A tyrosine near the end of the target's chain sits in a loop, where side chains from two strands of a 71-residue minibinder meet it. The target is a cupin fold metalloprotein from Bacteroidales, containing a WbuC cupin domain. All structures and binding effects here are computed, and none has been tested experimentally.

Target: MRLDNKLFDSIQEQAEDSPRRRMNYDLRTSAEDSSQRMINVLMSDTVIPIHRHTDTSETVVICRGAIREEFYDDQGHKTAEFILRAGGDCPAIQVPKGVFHTSVCLEDGSVIFEAKDGAYKPISPEDVL

Starting binder: MRKVEVSRQPDYVYLAFEEDGLLVSSQEADDDFEDLLRVIREYSKGRKDIELVANGFDNPEIFERLKAEFR

Backbone model:
């Protein structure tokens, strides 16, 4: 299957209709797949809670548009930010295990590819700011 | 065998749909019975032979209601 603009546009239509103003496309082979991979399409009004993943690191690659990736300490203070632009100087970011982070969409219909080095786990309340 | 894994996420419920151990689809839903039922029904298309499995989903009243719809 091609991961192309036709697919991204169809996911964006779903994101536009979502109360969360985003939509993912899961690339795992099963729910137990230890190599999480997904496409995520964001709108400029998408709000992602600041959260962490204690068991996995995460690679985020911008495929279309632009985002700002933000890191936080456990008291909710921003500690770093990075602008990712498709075709730009910084197309990707590595998020270490246990780092509180969020993504801010800078352009409607921005597309990211996300990979995590471990199996999917639900988020505990202590892992959300 | 068809299975739906119901998982907690920060601001939504994640639904993973498996057939014979293969992930065939996924969706997000609001954490309320009506939206969860709507999304699972769109996948099931009237079939009732669906196993629901909780993965960190912390609303047992909603989960039991959902299971009852697919018995």
């Amino acid at each position: 299957m091609r991961l192309d603009n036709k697919l991204f546009d169809s996911i964006q239509e779903q994101a536009e209709d979502s109360p969360r103003r985003r939509m993912n496309y899961d690339l795992r082979t099963s729910a137990e797949d230890s190599s999480q991979r997904m496409i995520n399409v964001l709108m400029s009004d998408t709000v992602i809670p600041i959260h962490r993943h204690t068991d996995t690191s995460e690679t985020v690659v911008i495929c279309r548009g632009a985002i700002r990736e933000e890191f936080y300490d456990d008291q909710g203070h921003k500690t770093a930010e990075f602008i990712l632009r498709a075709g730009g100087d910084c197309p990707a970011i590595q998020v270490p295990k246990g780092v509180f982070h969020t993504s801010v969409c800078l352009e409607d219909g921005s597309v990211i590819f996300e990979a995590k080095d471990g199996a999917y786990k639900p988020i505990s309340p202590e892992d959300v700011l | 065998m068809r299975k739906v894994e119901v998982s907690r996420q920060p601001d939504y419920v994640y639904l993973a749909f498996e057939e014979d151990g293969l992930l065939v689809s996924s969706q997000e839903a609001d954490d309320d019975f009506e939206d969860l039922l709507r999304v699972i029904r769109e996948y099931s298309k009237g079939r009732k032979d669906i196993e629901l499995v909780a993965n960190g989903f912390d609303n047992p009243e909603i989960f039991e209601r959902l299971k009852a719809e697919f018995r």

That tyrosine is Y120, and the binder touches it with S7, Q9 and Y14. Elsewhere, binder acids pair with target R20 and R22, and binder L23 lies against the target's loop around T29. Each variant builds on the current lead, the best design so far.

The Y14Q+E18W+N55A variant looks like a far worse binder than the start, with no reliable predicted pose. The swaps remove the tyrosine hydrogen-bonded to target N24 and D26, put a bulky ring by target A31, and trim the side chain touching target P122. Their effects can't be separated.

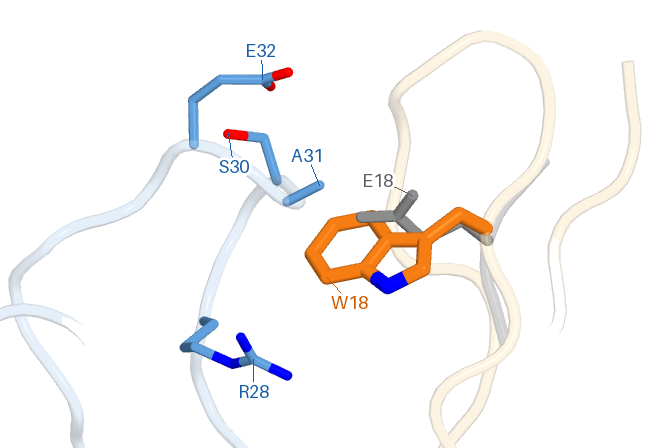
E18W near target R28, S30, A31 and E32, with the old side chain gray, the new one orange and target residues blue. Throughout, dashed lines are the polar contacts of just the one model drawn; only those that persist from model to model count as bonds in the text.

A16T is likely beneficial for binding, and becomes the current lead. Alanine on strand 2 only grazes target R28, while threonine also brushes target D26. Binder S7 gains a hydrogen bond to target Y120, and binder E5 loses its like-charge approach to target E32, so the benefit may be partly indirect.

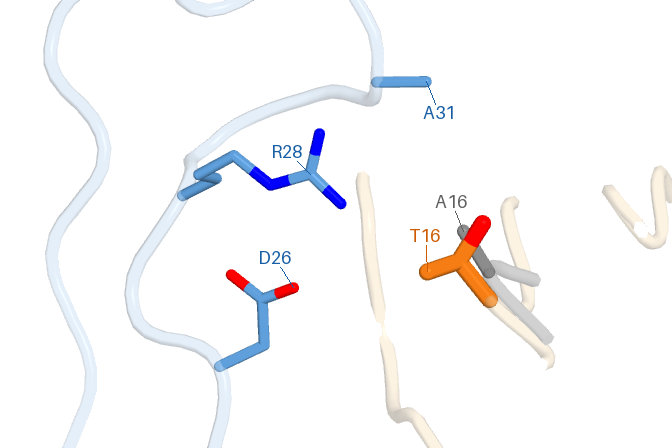
A16T with target D26, R28 and A31.

The D30N variant should bind about as well as the current lead, which stays. This loop residue trades a salt bridge to target R20 for a hydrogen bond, suggesting that a neutral polar partner is enough here.

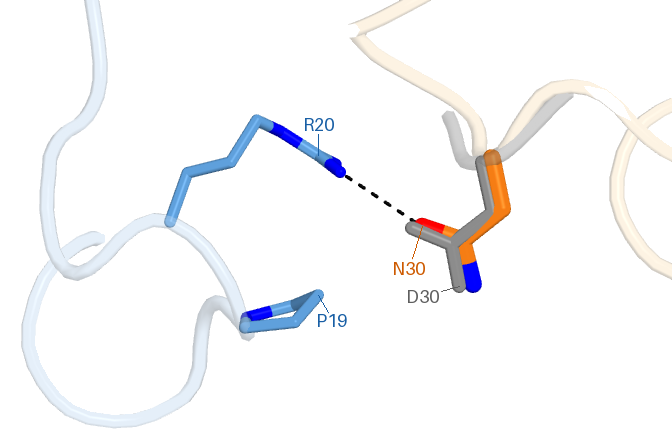
D30N beside target P19 and R20.

As a result of Q9F+P10W+D11V, much predicted affinity is lost. The loop's new tryptophan reaches further than proline, adding target I48 and H51. But phenylalanine gives up the hydrogen bond to target Y120, and valine the salt bridge to target R22. Extra packing apparently fails to repay those polar losses.

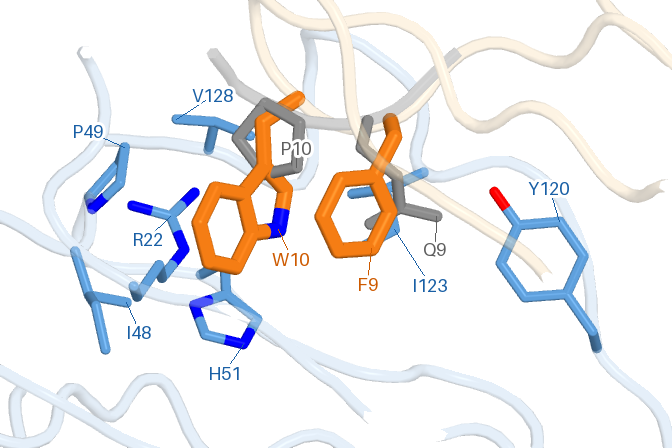
P10W and Q9F among target I48, P49, H51, Y120 and I123.

If S26L were made, binding would probably be badly compromised. Serine on strand 3 hydrogen-bonds to target N24. Leucine's side chain cannot, and may crowd this polar patch. No dependable complex emerges.

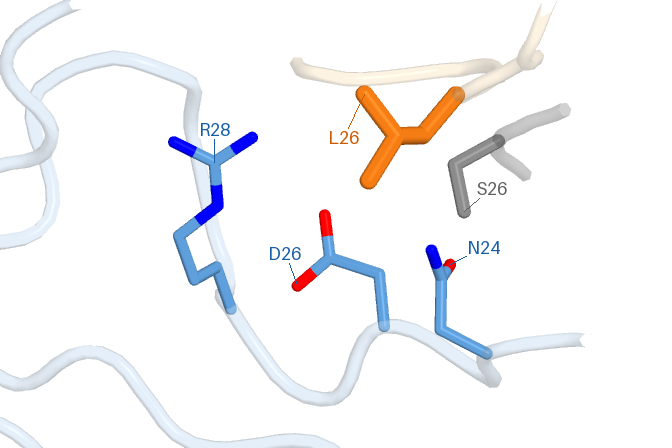
S26L with target N24, D26 and R28.

If we introduce G56Y, we can expect much looser binding. The loop glycine only skims target P122, and with tyrosine the binder's placement becomes uncertain. So light a contact explains little, though the loop may need glycine's small size or flexibility.

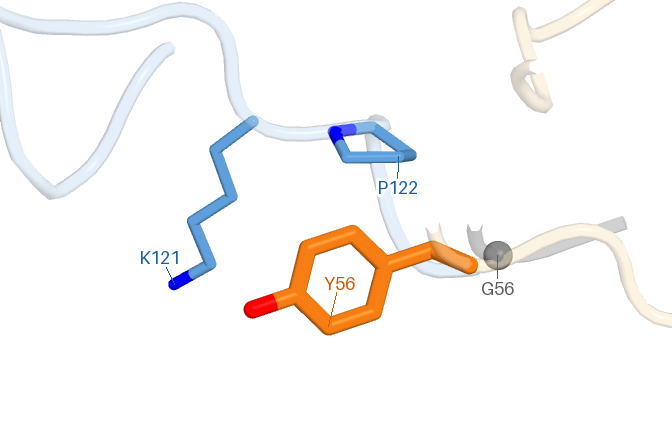
G56Y near target K121 and P122.

The E18F+L23F+S26R variant looks like a much worse binder than the current lead, with no convincing modeled fit. Rings replace the glutamate bonded to target A31's backbone and the leucine nestled against target D26, R28 and S30, while arginine replaces the serine bonded to target N24. Together they may be too bulky.

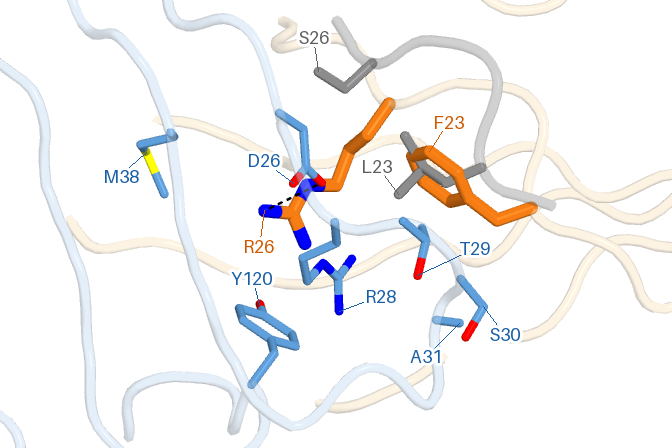
L23F and S26R with target D26, R28, T29, S30 and Y120.

Q9E is likely to be strongly beneficial for binding, and joins A16T in the current lead. On strand 1, glutamate keeps glutamine's hydrogen bond and packing with target Y120, adding contact with target P122 and a hydrogen bond to target I123's backbone. A carboxylate is a good acceptor for a backbone NH, which may outweigh losing the hydrogen bonds from binder S7 and R8.

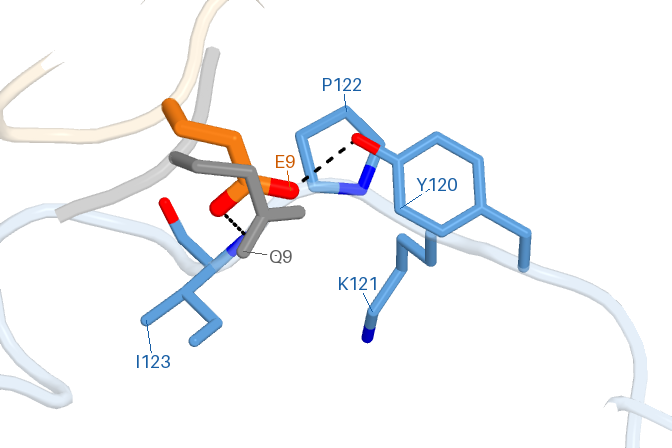
Q9E against target Y120, K121, P122 and I123.

The P60E variant should bind about as tightly as the current lead, and is not kept. Neither side chain on helix 2 makes lasting contact with the target. Binder S26 loses its hydrogen bond to target N24 at no apparent cost.

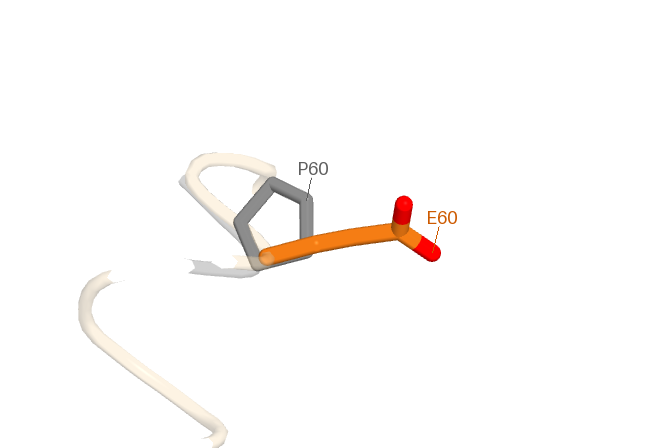
P60E, with no target residue close enough to draw.

As a result of K3R+E18A+L36I, predicted affinity is gained, and all three swaps enter the current lead. On strand 1, arginine forms a salt bridge with target E32, where lysine no longer holds a stable contact. Alanine on strand 2 gives up contacts with target A31 but removes a negative charge near that same E32. Position 36, on helix 1, stays off the interface, while binder D11 and Y12 regain target R22. Better charge matching is a plausible cause, though no swap is tested alone.

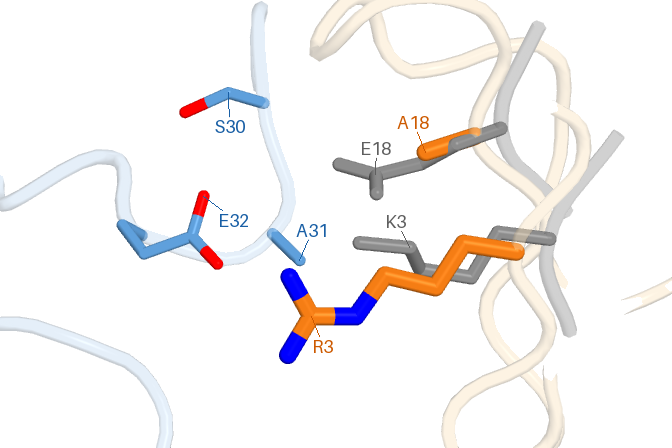
E18A and K3R with target S30, A31 and E32.

If E28K were made, binding would probably suffer severely. This strand 3 glutamate bridges target R20 and R22 and hydrogen-bonds to target N24. Lysine presumably repels both arginines, and the binder finds no reliable position.

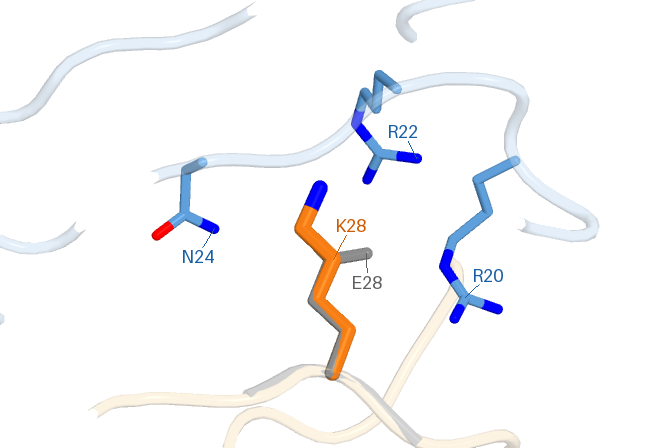
E28K laid onto the earlier design's pose, with target R20, R22 and N24.

If we introduce Y14Q+Y43K+N55D, we can expect far looser binding. Glutamine on strand 2 still touches target Y120 but loses tyrosine's hydrogen bonds to target N24 and D26. Aspartate on strand 4 rests against target P122, and position 43 on helix 1 stays out of contact. The missing hydrogen bonds are a reasonable suspect, but the other swaps could contribute.

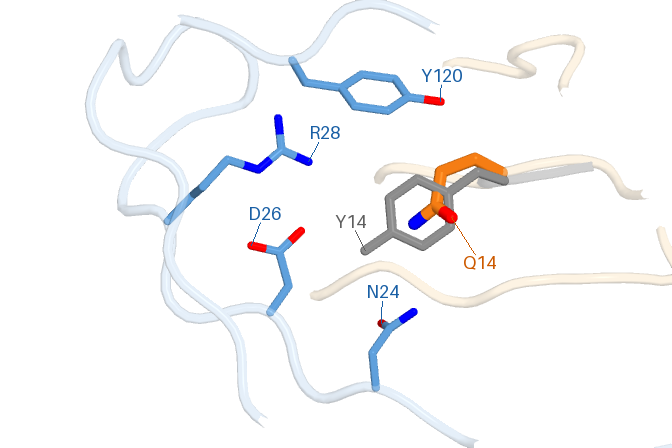
Y14Q with target N24, D26, R28 and Y120.

In the model, the L23D variant looks like a far worse binder than the current lead. Leucine on strand 3 lies against target D26, R28, T29 and S30, pairing backbone to backbone with T29. Aspartate keeps none of this, perhaps because it offers less nonpolar surface and brings a like charge toward D26.

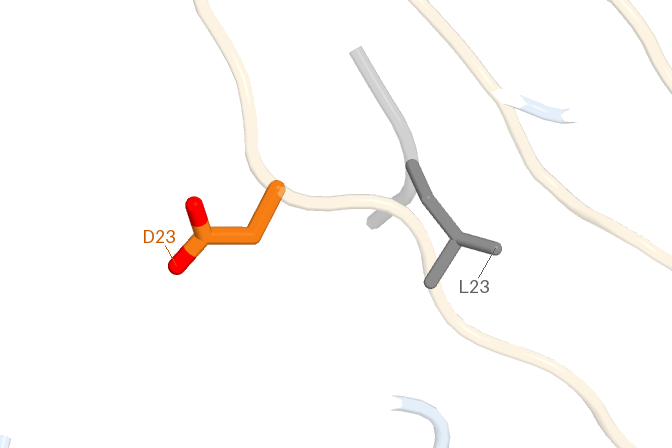
L23D, with the old binder laid onto the new pose and no target residue close enough to draw.

D11N+Y14F+E28N is likely very detrimental to binding. It neutralizes two acids facing target R20 and R22 and deletes the hydroxyl directed at target N24 and D26. No trustworthy pose remains, plausibly because so many polar links go at once.

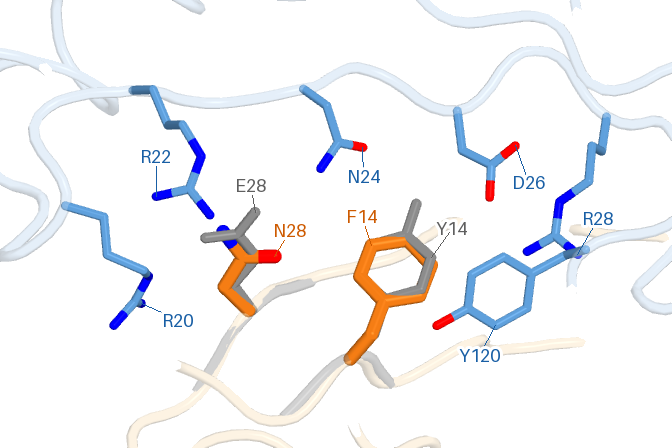
Y14F and E28N laid onto the earlier design's pose, with target R20, R22, N24, D26 and Y120.

The R8I variant should bind much less tightly than the current lead. Arginine on strand 1 only brushes target P122 and I123, and isoleucine just P122, which hardly explains the drop. The binder may shift, since its S7 loses contact with target P122 and its E28 loses the bond to target N24.

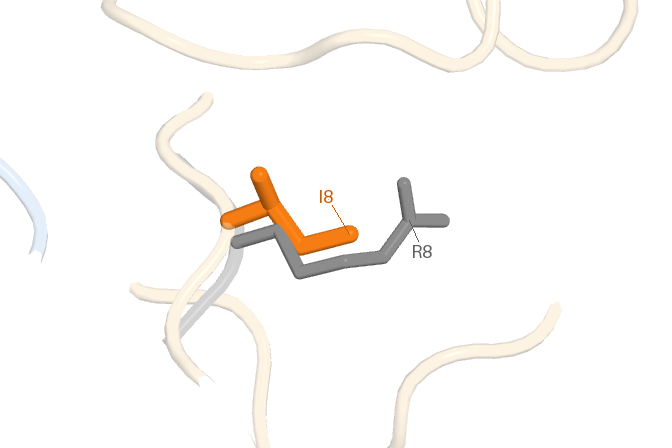
R8I, with no target residue near enough to show.

With D30E, predicted affinity is neither gained nor lost, so the current lead stands. The longer acid keeps the salt bridge to target R20. Binder D11 and Y12 let go of target R22, and binder E28 of target N24, without evident penalty.

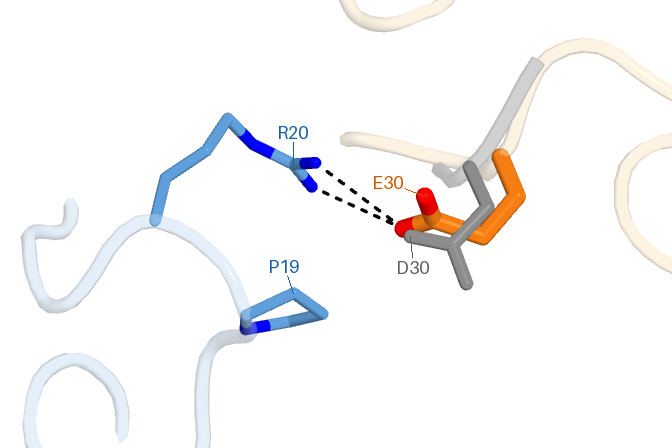
D30E beside target P19 and R20.

If S7G+A29V+N55E were made, binding would probably be heavily compromised. Glycine removes the strand 1 side chain touching target Y120 and P122, and may loosen the strand. Valine adds bulk near target R20, and glutamate adds charge near target P122. Without a credible pose, the cause stays open.

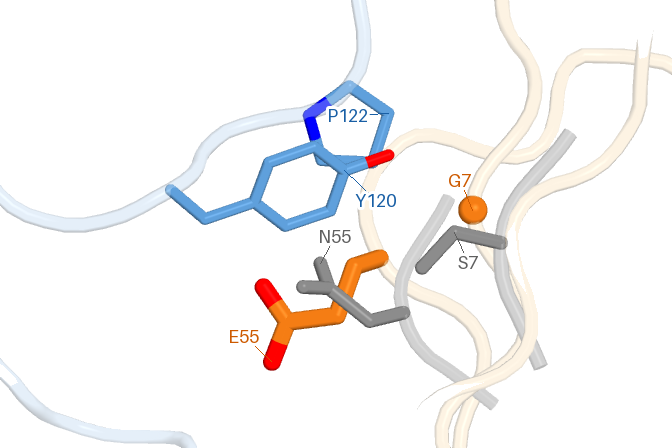
S7G and N55E with target Y120 and P122.

If we introduce E5T, we can expect steady binding, and the current lead stays. Threonine on strand 1 removes a like charge near target E32 and grazes target A31. Contacts lost elsewhere, with target R22 and N24, may offset that relief.

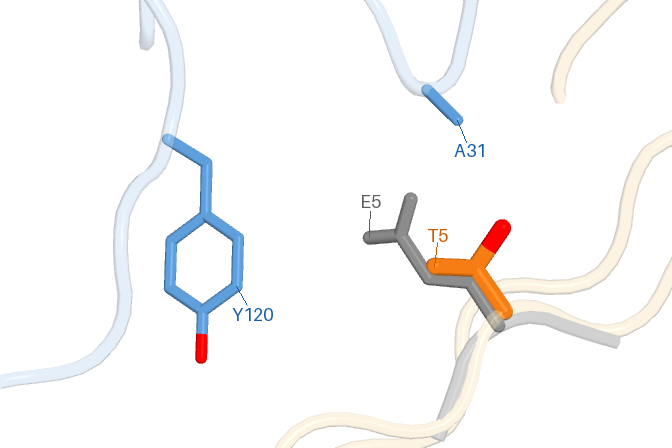
E5T with target A31 and Y120.

The best design overall carries K3R+Q9E+A16T+E18A+L36I. It is predicted to bind far better than the start, with a confidently modeled interface.

Final binder: MRRVEVSREPDYVYLTFAEDGLLVSSQEADDDFEDILRVIREYSKGRKDIELVANGFDNPEIFERLKAEFR

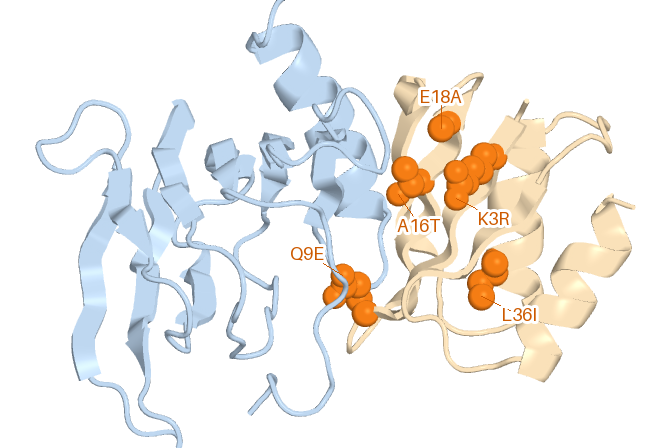
The final complex, with the target pale blue, the binder pale orange and side chains that differ from the start as orange spheres.

So what does this target want? Along its Y120 to I123 loop, the predictions favor glutamate at binder position 9, with S7 and P10 packing alongside. For target R20 and R22, they favor an acid at binder position 28, supported by D11 and Y12, while position 30 accepts aspartate, glutamate or asparagine. Around target N24 to A31, they favor the binder's hydrogen-bonding Y14, small polar T16 and S26, and nonpolar L23. Near target E32, binder R3 and A18 are favored as part of a combined change.

The predictions argue against lysine at binder position 28, aspartate at 23, isoleucine at 8, and bulky side chains at 26 or 56. Every variant that replaces Y14 also fares badly, though always alongside other swaps. Overall, they favor modest swaps that match the target's charges and hydrogen bonds over added hydrophobic bulk.